Biochemist: How does a nanobody grip a site where greasy side chains lie among charged ones, across helices and strands? The target is an anti-sigma regulatory factor (Ser/Thr protein kinase) from Rugosimonospora, possibly one domain of it.

Target: MASGSANWQEPPFVTMQRLTATDLDRVRQLITRITGLAGLEPDRVARLTLAVNEIATNAIQHGGGEAGVTIQIEADQVVIEVNDTGPGIPTDIAVDLPEPEATHGRGLWLANQLCDEVQLRSGATGTLVRLVMALA

Starting nanobody: QVQLQESGGGLVQPGGSLRLSCTASESSFNILLMGWYRQISGKERELVARIHIPGGRTDYSDSVKGRFTITRDNTKNTVYLQMNSLKRGDTAVYYCNAYYVRDLDLIEIWGQGTQVTVSS

Predicted complex (target, then binder):
């Protein structure tokens, strides 16, 4: 029997799946509280929460009404990932999709202004946006 | 539901040391923050020390900096408060506190408290 697999040796993370628009207020409140407890300054908490709200709203709309959010607190940073959990956007349909800034332009542009790092990955299984905020 | 088990309180002379421990009953929950508060008789409960479970960053009240140290044992889901150079003003009930996430809720929990008395 393996021991220690559930102890504090791994960074804790929270995964929220199948979120709809009606969940966004609760998600924002949870992110605000968790990242504040993690040590982000209030202004940076507000910036991250706004970025997540914009990205998650777009993901819900783009992903057939549902999205996923993962929060991970690491020693030196907070990482939030937002993914589209719909049926996915096939790459053949996505051939004519505008550049990421055109399709998610306002949200991604805003996220880049608000967060330390933003990464976008898009493929046949959906879209994932990764948002990073350094901890002092 | 996560429960906190505290131990280590007692009577000690000024200048002495005590070590408090607090163990979380379940390690499967995402515990984000654990720490210690105290209630000195006649005063409001106040932060003593806390540790962020991710990364191990610590916060201390000014009144205990340099004398108290909070640490964790990841293999036992336990945090410790080493209290050195104890003063009569450190006499209080010490409470363990933790925050964890379940579903879409951030939940705060408290231990039952342990008495620390600094007296000659």
């Amino acid at each position: 029997m393996a021991s220690g697999s559930a102890n504090w040796q791994e960074p804790p993370f929270v995964t929220m799946q199948r979120l709809t628009a009606t969940d966004l207020d609760r998600v924002r409140q949870l992110i605000t509280r968790i990242t504040g407890l993690a040590g982000l300054e209030p202004d940076r908490v507000a910036r991250l929460t706004l970025a997540v709200n914009e990205i998650a709203t777009n993901a819900i709309q783009h992903g057939g009404g549902e999205a996923g959010v993962t929060i991970q607190i690491e020693a030196d940073q907070v990482v939030i990932e937002v993914n589209d959990t719909g049926p996915g956007i096939p790459t053949d349909i996505a051939v004519d999709l505008p550049e990421p800034e055109a399709t998610h332009g306002r949200g991604l542009w805003l996220a880049n202004q608000l967060c330390d790092e933003v990464q976008l990955r898009s493929g046949a299984t959906g879209t994932l946006v990764r948002l990073v905020m350094a901890l002092a | 539901q996560v429960q906190l088990q505290e131990s280590g309180g007692g009577l000690v002379q000024p200048g002495g040391s005590l070590r408090l421990s607090c163990t979380a009953s379940e390690s499967s929950f995402n515990i984000l923050l654990m720490g210690w508060y105290r209630q000195i008789s006649g005063k409001e409960r106040e932060l003593v020390a806390r540790i962020h479970i991710p990364g191990g960053r610590t916060d201390y009240s000014d009144s205990v900096k340099g004398r108290f140290t909070i640490t964790r044992d990841n293999t036992k889901n336990t945090v410790y408060l080493q209290m050195n150079s104890l003063k009569r003003g450190d006499t209080a009930v010490y409470y363990c506190n933790a925050y964890y996430v379940r579903d879409l809720d951030l939940i705060e929990i408290w231990g039952q408290g342990t008495q620390v008395t600094v007296s000659s």

Structural biologist: It has to cover nonpolar surface without stranding charges away from water. The structures and binding effects here, however plausible, are computed rather than measured. Numbering is sequential along each chain, and residues are the nanobody's unless I say target.

Biochemist: What does the first step, S28T/Y99L, do?

Structural biologist: It is predicted to be deleterious. S28 in CDR1 has no stable contact, while Y99 in CDR3 rests on target L37. Losing that ring may matter, but the swaps come together and the variant has no reliable pose.

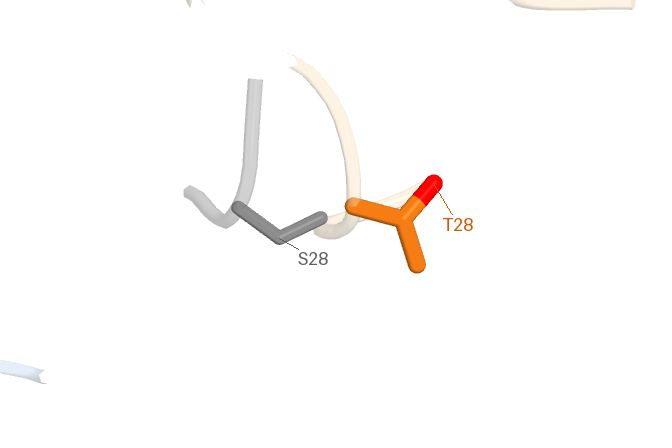
S28T, with no target residue near enough to draw; close-ups show old side chains gray, new ones orange and target residues blue. The close-ups each come from a single predicted structure, whose polar contacts are dashed; the description keeps to bonds found in a majority of the models.

Biochemist: And L104T, in CDR3?

Structural biologist: Predicted binding is reduced. Leucine lies against target M16 and R26. Threonine's placement is uncertain, but being shorter and more polar, it probably covers them less well.

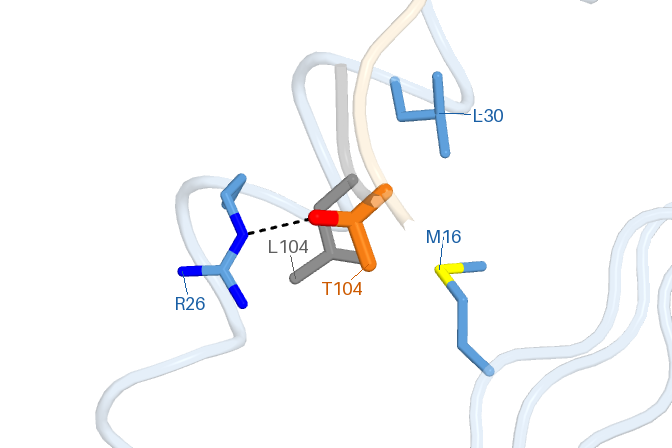
L104T with target M16, R26 and L30.

Biochemist: What about D105N, next door?

Structural biologist: The predicted effect is strongly negative. D105 forms a salt bridge with target R26. No dependable pose emerges for the similarly sized but neutral amide, which suggests the charge matters.

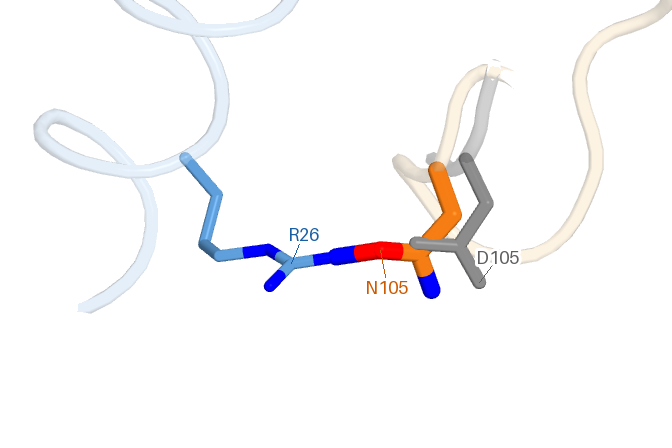
D105N with target R26.

Biochemist: How does M34Y/L104V fare?

Structural biologist: Predicted binding is greatly reduced, with no trustworthy pose. M34 in CDR1 sits against target W8. Tyrosine might crowd that spot, and valine might fall short of target M16, but I cannot separate the two.

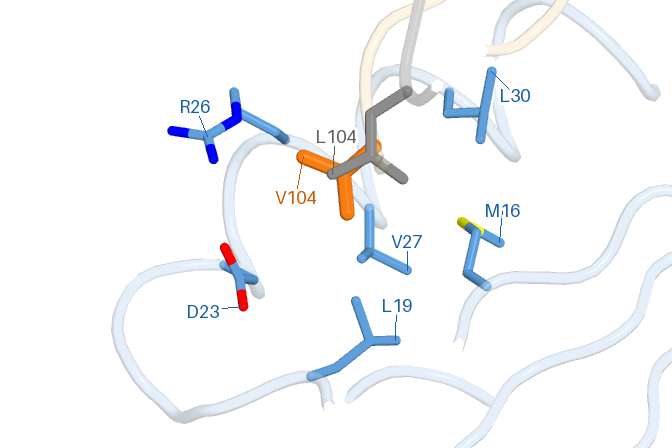
L104V with target M16, L19, D23, R26, V27 and L30.

Biochemist: And N30W/I53R?

Structural biologist: That is predicted to be highly deleterious. N30 in CDR1 grazes target F13 and V14, and I53 in CDR2 leans on target W8. The new contacts are uncertain; either the added bulk or a charge at a nonpolar contact could be responsible.

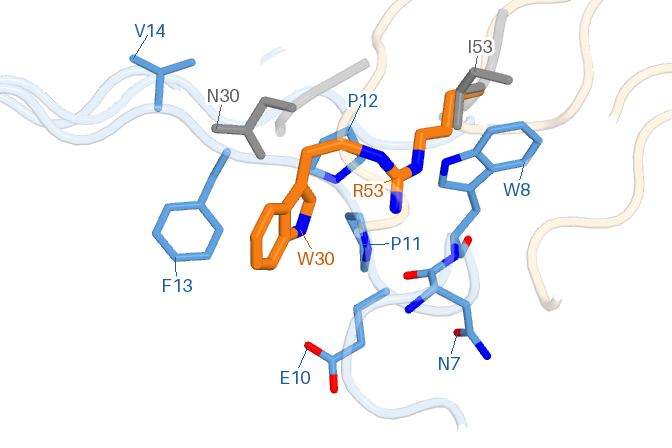
N30W/I53R laid onto the earlier pose, with target W8, P12, F13 and V14.

Biochemist: What does N30Y do alone?

Structural biologist: Its predicted effect is negative. Asparagine's light contact gives way to no settled pose, so a large ring may fit poorly beside this target strand.

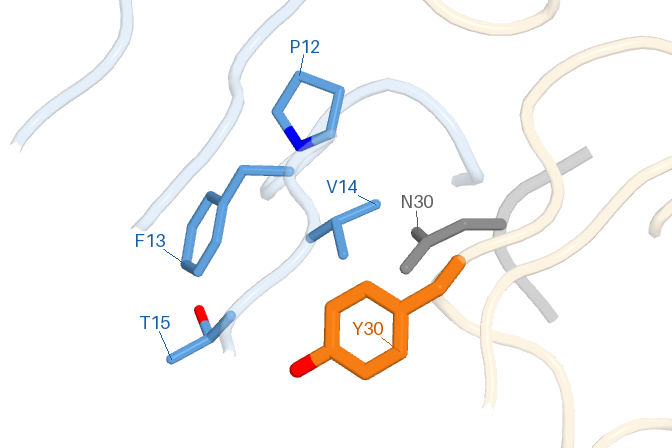
N30Y with target P12, F13, V14 and T15.

Biochemist: And G55I, in CDR2?

Structural biologist: Predicted binding is reduced. Glycine just brushes target A75, and isoleucine cannot be placed reliably. The loop may need glycine's backbone freedom.

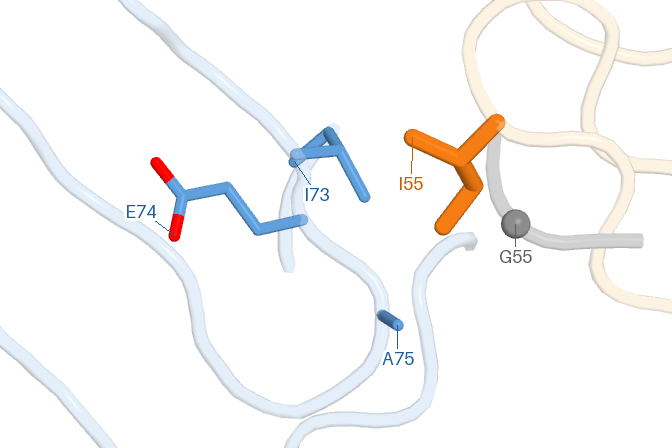
G55I with target I73, E74 and A75.

Biochemist: What about L32F, in CDR1?

Structural biologist: It is predicted to be beneficial and becomes the baseline. Leucine contacts target P12 and I34, whereas phenylalanine meets target F13, I34, L37 and A38. The larger ring seems to bridge the nonpolar faces of strand and helix. N30 also settles against target F13, though L106 leaves target L37.

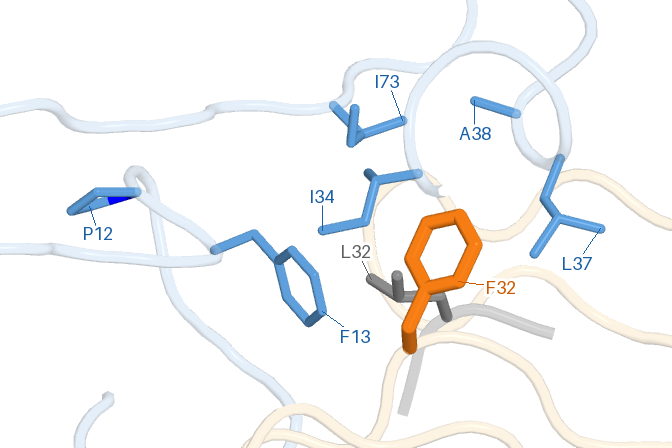
L32F with target P12, F13, I34, L37 and A38.

Biochemist: How does N30M/G55V compare with that baseline?

Structural biologist: The predicted effect is negative. M30 touches target G4, P12 and F13, but gives up asparagine's hydrogen bond to the target F13 backbone. V55 presses on target E74, which glycine only skims. Meanwhile P54 leaves target I73, and framework N77 loses its hydrogen bond to target W8. The new packing apparently does not repay these losses.

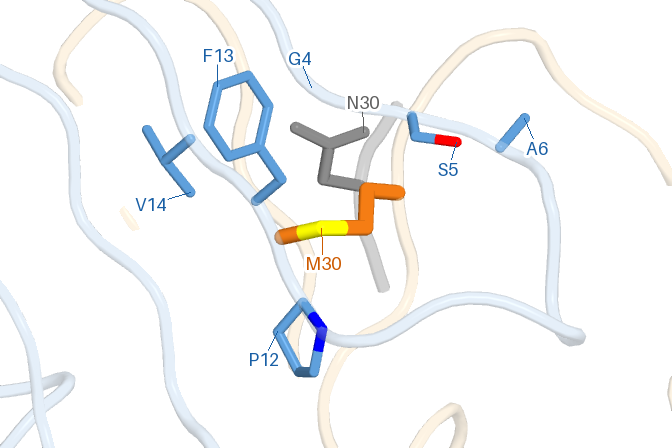
N30M with target G4, P12 and F13.

Biochemist: And R57Y, in CDR2?

Structural biologist: Predicted binding is reduced. Arginine hydrogen-bonds to the backbone of target A38, while tyrosine scarcely reaches target A75. The nanobody shifts and N77 parts from target W8, so the cost may extend beyond the swapped residue.

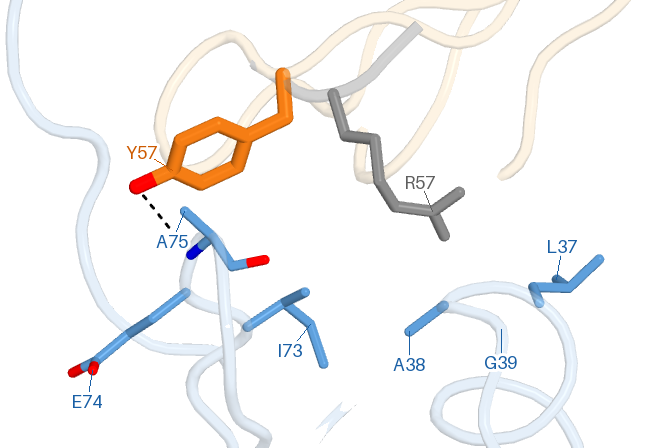
R57Y with target A38, G39 and A75.

Biochemist: What does Y99R do?

Structural biologist: It is predicted to be strongly deleterious. Tyrosine's packing against target L37 dwindles to a graze, and M34 loses target W8. A broad ring probably suits that leucine better than a flexible, charged chain.

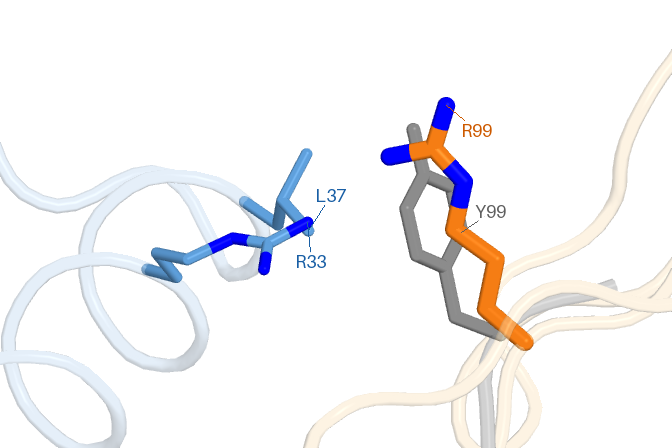
Y99R with target R33 and L37.

Biochemist: And the step with F29S/R57K?

Structural biologist: Predicted binding is improved, and both swaps join the baseline. Position 29 in CDR1 has no lasting target contact before or after, and K57 trades the hydrogen bond to target A38 for a faint touch. The pose moves, N30 loses its hydrogen bond and packing with target F13, and M34 leaves target W8. These contacts do not explain the gain, and neither swap can take sole credit.

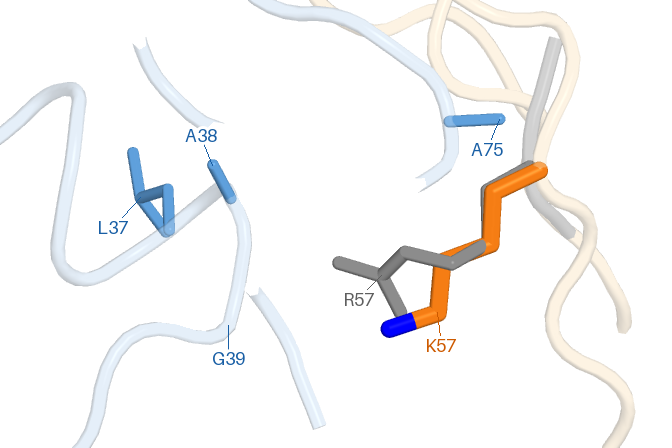
R57K with target L37, A38, G39 and A75.

Biochemist: What about V101L, in CDR3?

Structural biologist: The predicted effect is strongly negative. Valine sits on target V14 and L30; leucine meets target P12, F13, V14 and I34 in a shifted pose. CDR1 picks up contacts, including the N30 hydrogen bond, but F32 loses target I34, and L104 loses target L19 and D23. The longer side chain may lever its neighbors off the helix.

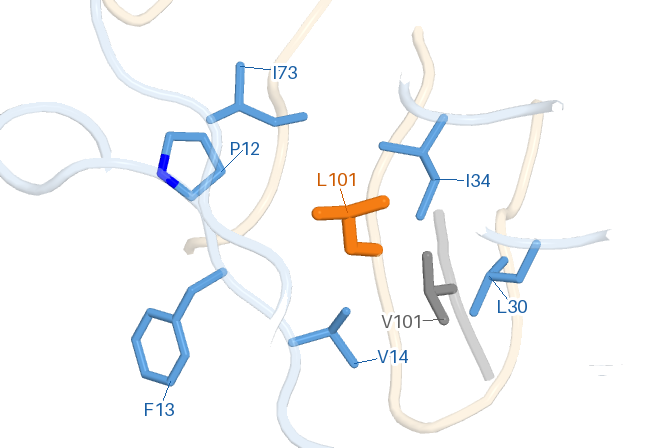
V101L with target P12, F13, V14, L30 and I34.

Biochemist: How does H52K/D105E fare?

Structural biologist: Predicted binding is sharply reduced. In the baseline, H52 in CDR2 rests on target A38 and D105 pairs with target R26. The variant has no credible pose, but lysine would bring a charge to a nonpolar spot, and glutamate lengthens the acidic side chain.

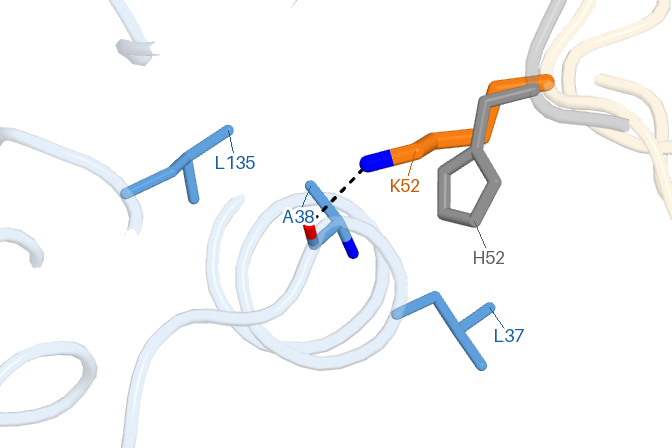
H52K with target L37, A38 and L135.

Biochemist: And H52I/D105E?

Structural biologist: The predicted effect is positive, and both swaps are kept. I52 still rests on target A38, E105 only skims target R26 and L30, and binder L33 loses target L37. Both steps share E105, so isoleucine is favored over lysine at 52, plausibly because it matches alanine's methyl group. Whether E105 itself helps is unresolved.

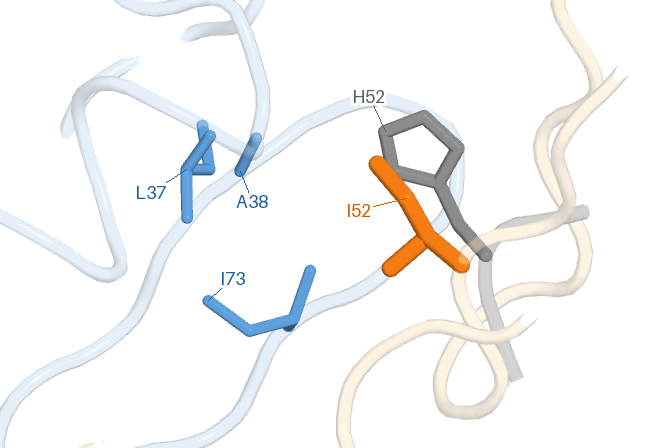
H52I with target L37, A38 and I73.

Biochemist: What does G55K do?

Structural biologist: It is predicted to be highly deleterious. Glycine lightly touches target I73, E74 and A75; lysine lies against target E74 without a salt bridge. The nanobody moves, and although I52 gains target I73, P54 loses it and V101 loses target F13. Again, a side chain here seems to disturb the loop's seating.

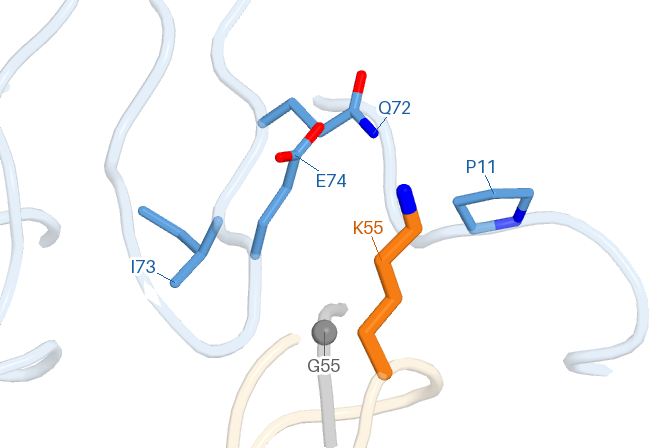
G55K, with the old binder laid onto the new pose, beside target P11, Q72, I73 and E74.

Biochemist: Which design is best overall?

Structural biologist: The one carrying F29S/L32F/H52I/R57K/D105E. Its predicted binding is greatly improved over the start, and its interface is modelled with confidence.

Final nanobody: QVQLQESGGGLVQPGGSLRLSCTASESSSNIFLMGWYRQISGKERELVARIIIPGGKTDYSDSVKGRFTITRDNTKNTVYLQMNSLKRGDTAVYYCNAYYVRDLELIEIWGQGTQVTVSS

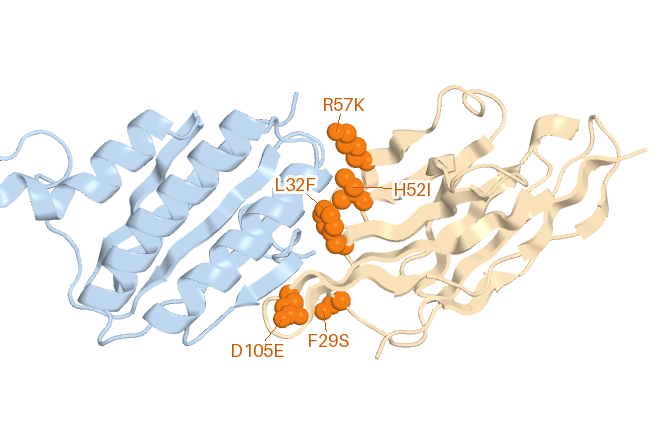
The final complex, target pale blue and binder pale orange, with side chains that differ from the start as orange spheres.

Biochemist: So what does this target want from a binder?

Structural biologist: The predictions favor closely fitted nonpolar side chains. Aromatic F32 spans target F13, I34, L37 and A38, with Y99 also on target L37. I52 covers target A38, and P54 meets target F13 and I73. Compact V101 fits target F13, V14 and L30, while the longer L104 reaches target M16, L19, D23, R26 and V27. Backbone hydrogen bonds link D103 to target R26 and L106 to target R33. An acid at 105 also appears favored, although the final model lacks the original salt bridge.

They disfavor large side chains at 30, replacing G55 or Y99, lysine at 52, tyrosine at 57, enlarging V101 and shortening L104. A swap that adds contacts locally can still lower predicted binding when it unseats the rest of the interface.